The target is a ferredoxin from Actinomycetes: MAYVVTDACVDILDQSCVEECPVDCIYQGDRMMYIHPDECVDCGKCMTVCPSDAIHWEHKIPVDLAPFATAAVEFFEEHEDAAGGASSRGPVGVDHPLLRERRGTGED

The starting design is a 79-residue minibinder: GKSFRERLAEILSQFDSPESREFLRRAEAAGEEMDALYVLIIDVLIFLKRNPELEEIHERMAELMFEFYRAYLRVKAAQ

Computed backbone of the complex, before any changes:
């Protein structure tokens, strides 16, 4: 159970959520941010600061956006070194394959 | 960003009553203790997350935090 970044973040990457995360669990991909579902403690603060309204609590995420919750789990399974603190780890620099078939709200 | 105390004050500013004014007075007098309450809440959430046998309690607390921030967002949207 975690908060989840969705496609409204793609190609925007505002990153206000990063500064507000008390456990530093929001990692940068290439075109969007990813919240580590095992590190997230469900505090909800990141949702309040995202200007694109891209962040939803997993228990309240709209059904059509639910694939992004799965994508977050798979992203961190594929990138096991993206753990232990996003600021010290730095950007992962790639995205989940889900984005290959999607255009972001900020994409041309 | 805004502290927990600042967000709480914004929510309560929508309710002008003797009760809300007294609560704001007490919260302001508590000062750093009110911000320490937020830190404690985060520490509790961390503890609950790391103890799977307490998942039901974690979910309840997480839902309360969700509703608190949803109320905050509603107040901000009205401004």
């Amino acid at each position: 159970m975690a908060y989840v970044v969705t496609d409204a973040c793609v190609d925007i990457l505002d990153q206000s959520c990063v500064e507000e995360c008390p456990v530093d669990c929001i990692y940068q991909g290439d075109r969007m941010m990813y919240i580590h579902p095992d590190e997230c403690v469900d505090c909800g603060k990141c949702m309040t600061v995202c200007p694109s309204d891209a962040i939803h609590w997993e228990h309240k995420i709209p059904v059509d956006l639910a694939p992004f919750a799965t994508a977050a789990v798979e992203f961190f399974e594929e990138h096991e070194d993206a753990a232990g603190g996003a600021s010290s780890r730095g950007p992962v620099g790639v995205d989940h394959p889900l984005l290959r078939e999607r255009r972001g709200t900020g994409e041309d | 960003g805004k502290s927990f105390r600042e967000r709480l004050a914004e929510i309560l500013s929508q309710f002008d009553s003797p009760e809300s004014r007294e609560f704001l007075r007490r919260a302001e007098a508590a000062g750093e203790e009110m911000d320490a309450l937020y830190v404690l809440i985060i520490d509790v959430l961390i503890f609950l997350k790391r103890n799977p046998e307490l998942e039901e309690i974690h979910e309840r607390m997480a839902e309360l935090m969700f509703e608190f921030y949803r109320a905050y967002l509603r107040v901000k949207a009205a401004q």

All structures and outcomes here are computed, so experiments might show different effects on binding.

The site consists largely of target loops, including Pro22, Val23 and the stretch from Cys40 to Gly44. Beside them lie helical Lys45, Met47 and Thr48, and Trp57 on a strand. The binder meets this surface with its third helix (Ile42, Leu45, Ile46, Lys49) and its fourth (His58, Glu59, Ala62, Glu63, Phe66, Tyr69, Tyr72, Leu73). Every mutation is in the binder. Each trial is built on and compared with the reference, the best design so far, which is initially the starting design.

Is Glu59Asp + Ala62Asp + Leu73Thr worth making? Probably not; binding is predicted to fall sharply. No reliable complex emerges, so only the old contacts offer clues. On the fourth helix, Glu59 hydrogen-bonds to target His59, Ala62 sits against target Asp42 and Trp57, and Leu73 covers target Met47 and Thr48. An aspartate at 62 may repel the target's Asp42, while the shorter side chains at 59 and 73 may miss their partners.

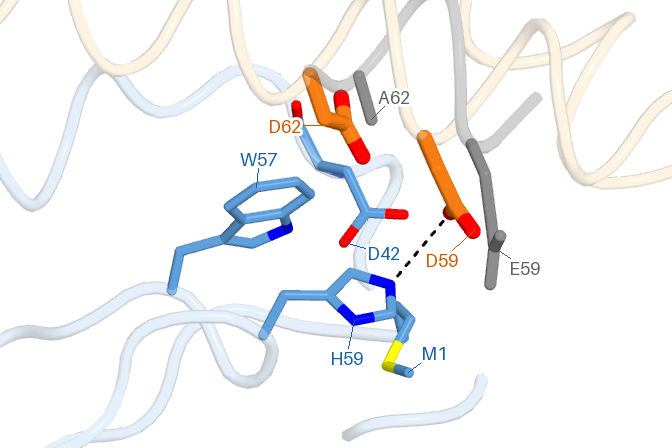
Ala62Asp and Glu59Asp near target Met1, Asp42, Trp57 and His59, with old side chains gray, new ones orange and target residues blue. These views use one predicted model apiece and draw its polar contacts as dashes; the discussion ignores those that don't recur across predictions.

What affinity change is expected for Ile42Val + Glu59Met + Ala62Leu + Phe66Thr? A large predicted decrease, again without a dependable pose. Phe66 spans target Met47, Trp57 and Lys60 in the reference, a reach threonine lacks. Leucine may crowd position 62, methionine is a poor hydrogen-bond partner for target His59, and valine offers less surface to target Pro22 and Cys43.

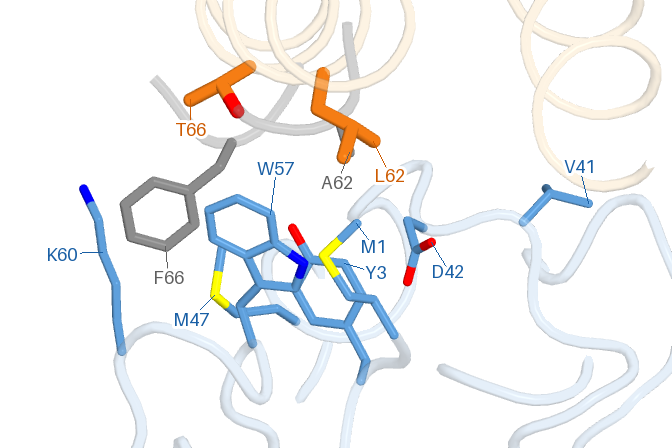
Ala62Leu and Phe66Thr with target Asp42, Met47, Trp57 and Lys60.

How does Leu45Ala + Glu59Asp + Ala62Thr affect affinity for the target? Predicted affinity drops steeply, and the binder cannot be placed with confidence. Leu45 normally rests on target Val41 and Cys43, where alanine could leave a gap. The shortened acid at 59 and a branched residue beside target Trp57 are also suspects.

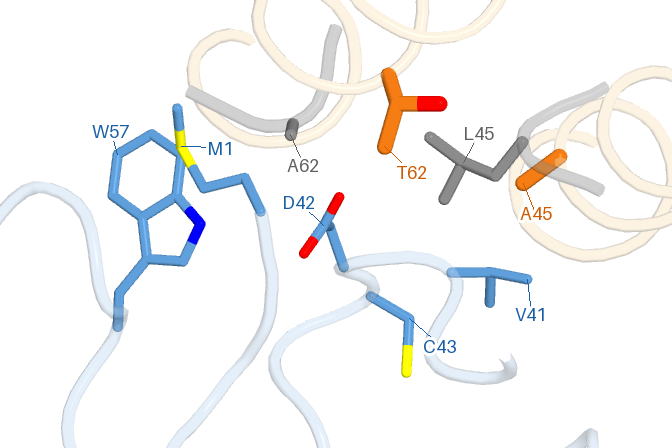
Ala62Thr and Leu45Ala with target Val41, Asp42, Cys43 and Trp57.

Is binding worse or better with Leu45Lys + Met65Phe + Leu73Tyr? Much worse, by prediction, with no trustworthy pose to inspect. Lysine would bring a charge to the nonpolar contact with target Val41 and Cys43. The rings at 65, where methionine only grazes target Asp42 and Cys43, and at 73 might also fit badly.

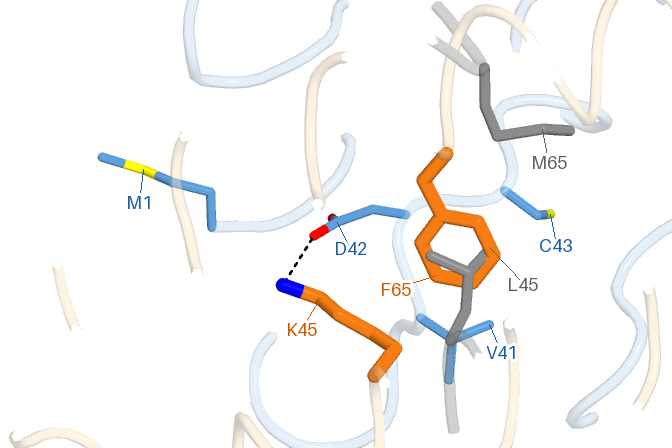
Leu45Lys and Met65Phe with target Val41, Asp42 and Cys43.

Would Tyr38Ala + Ile42Ala + Leu45Ile + Glu63Asn pay off? Probably not; weaker binding is predicted. Ile45 and Asn63 keep their predecessors' contacts, but Ala42 loses target Cys43, retaining only Pro22, and Ala38 no longer brushes that cysteine. Binder Lys49 gains a salt bridge to target Asp42 while losing backbone hydrogen bonds to target Met1 and Pro37. Thinner packing around the cysteine is a plausible cost.

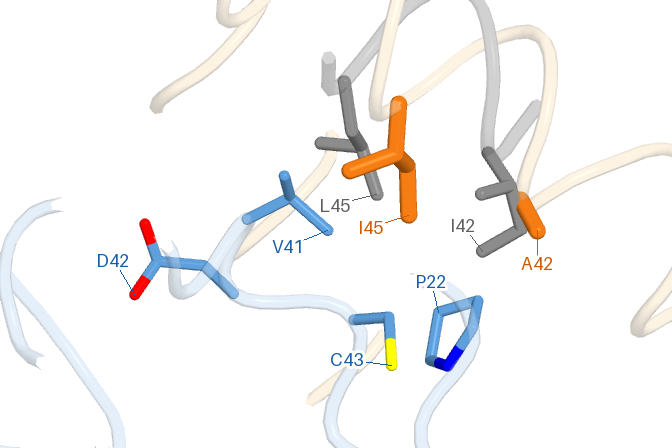
Leu45Ile and Ile42Ala with target Pro22, Val41, Asp42 and Cys43.

What should happen to affinity with Met65Phe + Tyr69Asp + Tyr72Gln? A decrease is expected. Phe65 settles onto target Cys43 and Asp69 forms a salt bridge with target Lys45. However, positions 69 and 72 both give up target Thr48, and 69 also leaves target Gly44. Binder Phe66 loses target Trp57 and Lys60, and Ile42 loses target Cys43. The new charge pair apparently cannot repay so much lost packing.

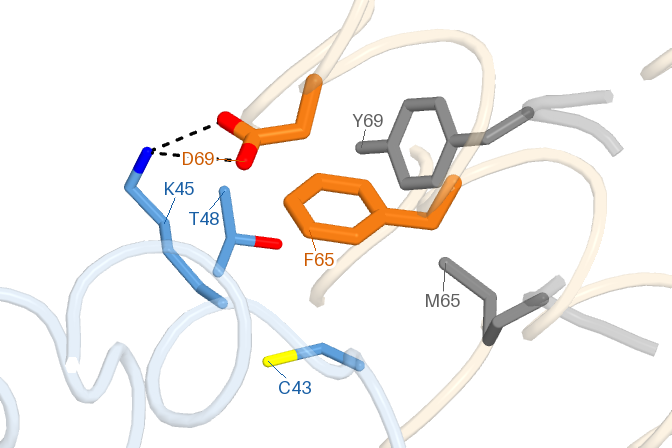
Tyr69Asp and Met65Phe with target Cys43, Lys45 and Thr48, the old binder laid onto the new pose.

What effect does Tyr38His + His58Arg + Leu73Lys have on affinity? Computed affinity decreases. Arg58 keeps histidine's hydrogen bond to the backbone of target Val41 and forms a salt bridge with target Asp42, but leaves target Met1. Lys73 trades packing on target Met47 and Thr48 for a salt bridge to target Asp53, and His38 makes no lasting contact. Exposed salt bridges compete with water, which may make them poor replacements for nonpolar contact.

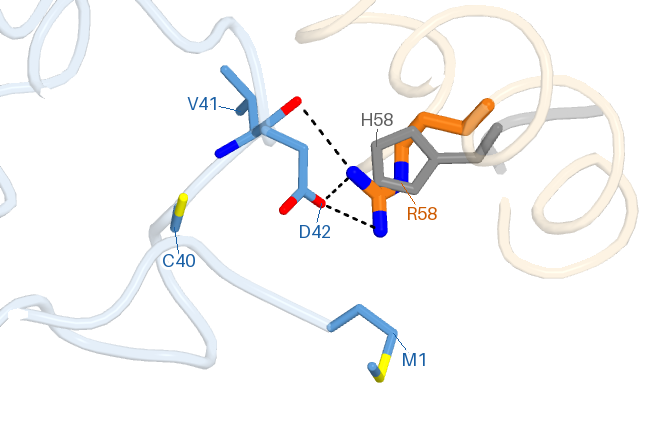
His58Arg with target Met1, Cys40, Val41 and Asp42.

Does Gly1Arg + Ile46Phe + Lys49Arg + Phe66Met weaken or strengthen binding? It is predicted to weaken it greatly, leaving no credible pose. Gly1 is peripheral, but in the reference Ile46 fits against target Val23 and Val41, and Lys49 hydrogen-bonds to the backbone of target Met1, Pro37 and Cys40. Bulkier replacements may disturb both fits, while Met66 removes the ring beside target Trp57.

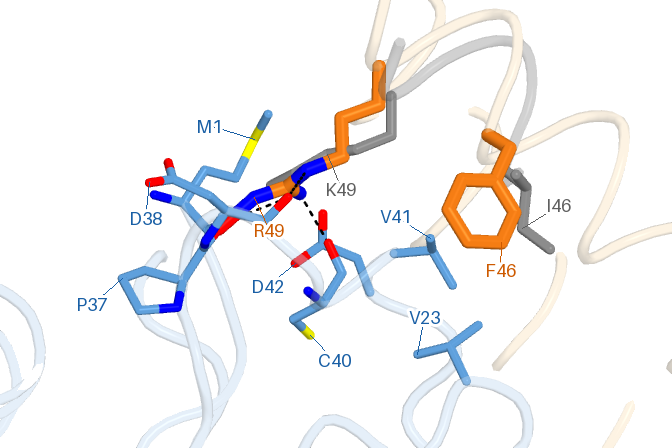
Lys49Arg and Ile46Phe with target Met1, Val23, Pro37, Cys40 and Val41.

Is there a case for Ile46Thr + Ala62Ile + Phe66His + Lys76Leu? Probably not; a large loss of binding is predicted, and the binder's placement is uncertain. Threonine and histidine bring polarity to largely nonpolar contacts, and isoleucine adds bulk beside target Trp57. Lys76 has no stable contact to lose, so the other mutations are likelier causes.

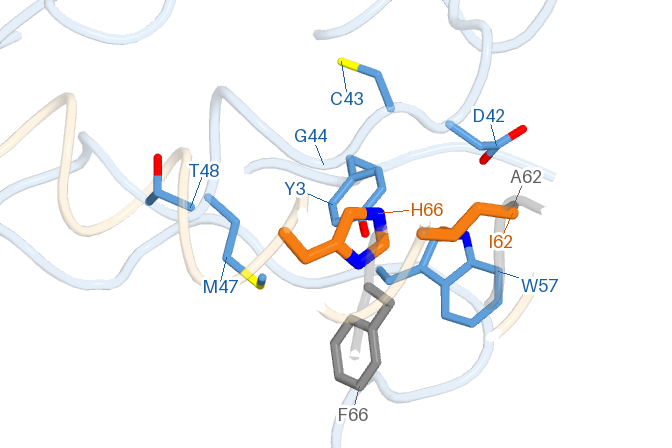
Phe66His and Ala62Ile with target Asp42, Met47 and Trp57, the variant laid onto the earlier design's pose.

What is the expected affinity change for Arg7Asn + Leu45Met + His58Tyr + Tyr69Leu? None to speak of is predicted. Tyr58 preserves the hydrogen bonds to target Val41 and Asp42, and Leu69 still covers target Gly44 and Thr48, though not Lys45. Met45 holds target Val41 but releases Cys43, while Asn7 drops only faint contacts. Binder Tyr38 and Ile42 now pack against target Lys45, and Met65 against target Cys43, so gains and losses may cancel. The reference stays.

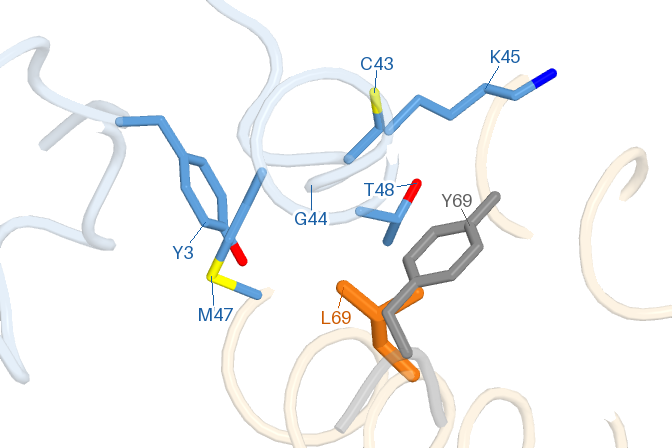
Tyr69Leu with target Gly44, Lys45, Met47 and Thr48.

How does affinity respond to Tyr38Leu + Met65Asn + Phe66Tyr + Tyr69Leu? Predicted affinity increases, and this variant becomes the reference. Where Met65 only brushed the target, Asn65 hydrogen-bonds to the backbone of target Asp42 and Cys43; a short amide suits an exposed loop backbone. Tyr66 retains phenylalanine's partners, Leu69 covers target Gly44 and Thr48, and Leu38 lightly touches target Lys45. The gain comes despite binder Lys49 losing its bonds to target Met1 and Pro37. Asn65 is an attractive explanation, although no trial isolates it.

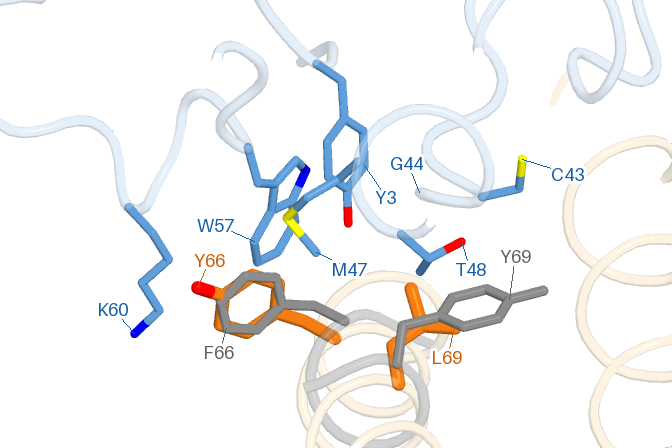
Tyr69Leu and Phe66Tyr with target Gly44, Met47, Thr48, Trp57 and Lys60.

Is binding worse or better with Ser13Arg + Arg70Gln + Leu73Met? Better, by prediction, so all three mutations are carried forward. On the fourth helix, Met73 lies on target Thr48 as leucine did, and Gln70 gains only a glancing contact with target Met47. Position 13, on the first helix, has no steady contact before or after. These small differences do not explain the gain.

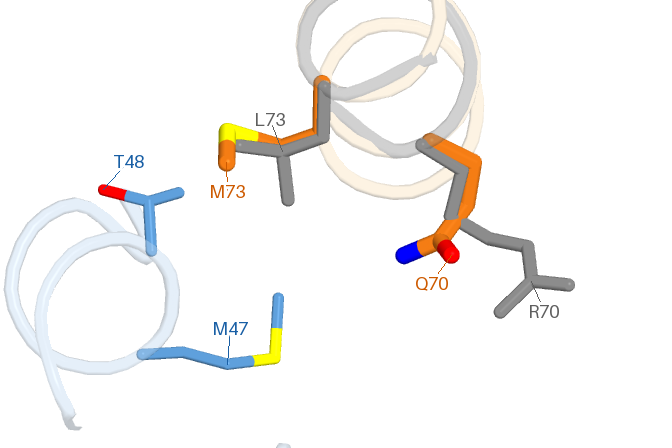
Leu73Met and Arg70Gln with target Met47 and Thr48.

Is Lys2Pro + Val39Asp + Ile42Thr + Asn51Gln worth making? Probably, yes. A gain in binding is predicted, and the variant becomes the reference. On the third helix, Asp39 forms a salt bridge with target Lys45 where valine had no steady contact. Thr42, branched like isoleucine, keeps target Pro22, Cys43 and Lys45. Pro2 and Gln51 sit in loops without lasting target contact, and binder Ala62 loses target Asp42. Unlike Asp69 earlier, Asp39 adds a charge pair without giving up packing of its own, which may be why this combination helps.

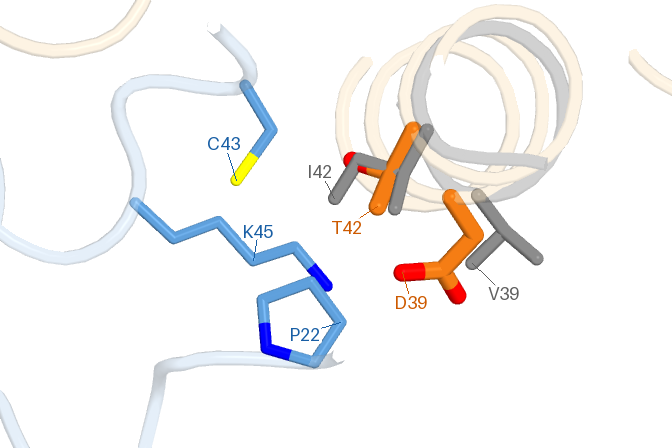
Ile42Thr and Val39Asp with target Pro22, Cys43 and Lys45.

What affinity change is expected for His58Met + Glu59Asn + Tyr66Gln + Leu69Ser? A large predicted decrease. Met58 loses the hydrogen bond to the backbone of target Val41, and Asn59 loses the one to target His59. Gln66 finds a hydrogen bond to target Tyr3 but leaves target Met47, while Ser69 only skims the patch that leucine covered. Polar anchors and nonpolar cover disappear together, and both losses probably matter.

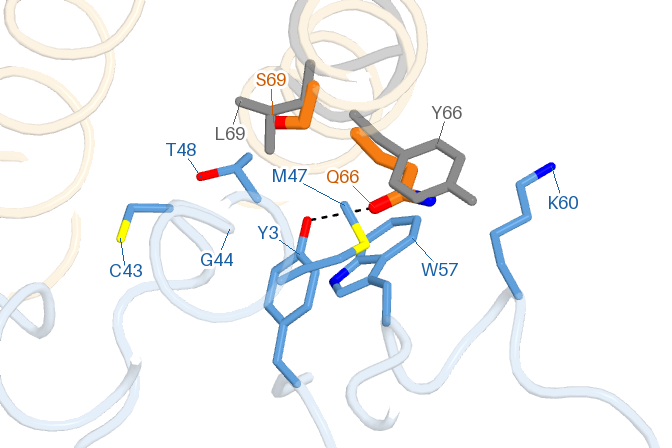
Tyr66Gln and Leu69Ser with target Tyr3, Gly44, Met47, Thr48 and Trp57.

How does Gln14Arg + Leu38Met + Glu59Asp affect affinity? Modelled affinity decreases sharply. Position 14 stays clear of the target, and Met38 rests on target Lys45 just as leucine did. Asp59 keeps its charge but is one carbon shorter and no longer bonds to target His59. Binder Asn65 also loses its bond to the backbone of target Asp42. The shorter acid is the leading suspect, though it is never tested alone.

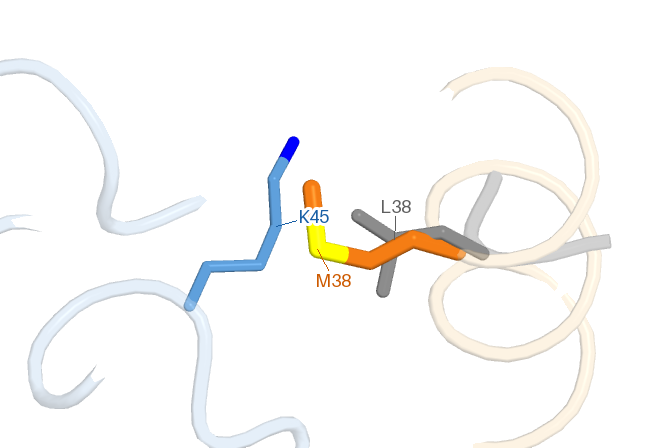
Leu38Met with target Lys45.

Is binding worse or better with Ala62Asn + Tyr66Glu + Leu69Pro + Gln70Glu? Far worse, by prediction. Asn62 still meets target Trp57 and Glu70 gains a salt bridge to target Lys60, but Glu66 leaves target Met47 and Pro69 makes only faint contacts. Binder His58 and Glu59 lose their hydrogen bonds as well. Proline may distort the fourth helix, which would account for losses well away from it.

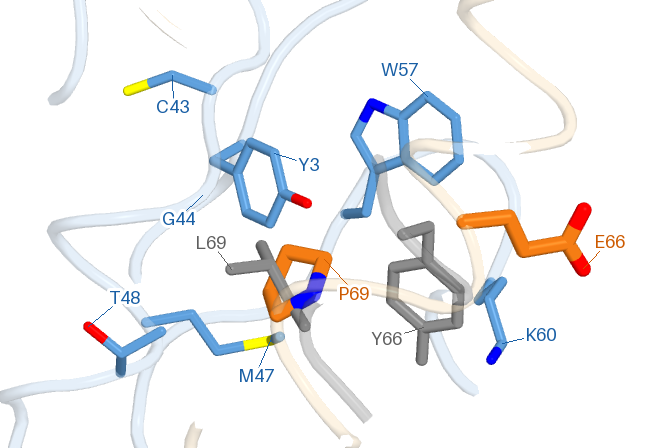
Tyr66Glu and Leu69Pro with target Gly44, Met47, Thr48, Trp57 and Lys60.

The best design combines Tyr38Leu + Met65Asn + Phe66Tyr + Tyr69Leu, Ser13Arg + Arg70Gln + Leu73Met and Lys2Pro + Val39Asp + Ile42Thr + Asn51Gln. It has a confidently modelled interface and is predicted to bind far better than the starting design.

Its sequence is: GPSFRERLAEILRQFDSPESREFLRRAEAAGEEMDALLDLITDVLIFLKRQPELEEIHERMAELNYEFLQAYMRVKAAQ

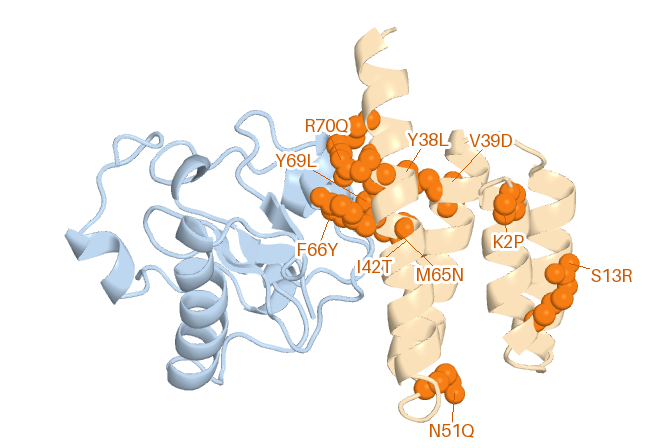
The whole final complex, with the target pale blue, the binder pale orange and side chains that differ from the start as orange spheres.

Because mutations always come in groups, the preferences at individual positions are inferences. On the binder's third helix, the predictions favor aliphatic Leu45 and Ile46 against target Cys43, Val23 and Val41, a branched residue at 42 against target Pro22 and Cys43, and an acid at 39 facing target Lys45. The target's loop backbone from Cys40 to Cys43 calls for hydrogen-bonding partners, supplied by binder Lys49, His58 and Asn65.

On the fourth helix, the predictions favor a full-length glutamate at 59 to reach target His59, a small alanine at 62 beside target Trp57, and phenylalanine or tyrosine at 66 across target Met47, Trp57 and Lys60. Nonpolar side chains at 69 and 73 cover target Thr48. They disfavor enlarging 62, shortening 59, stripping the large ring from 66, putting proline into this helix, and buying salt bridges at the cost of existing packing.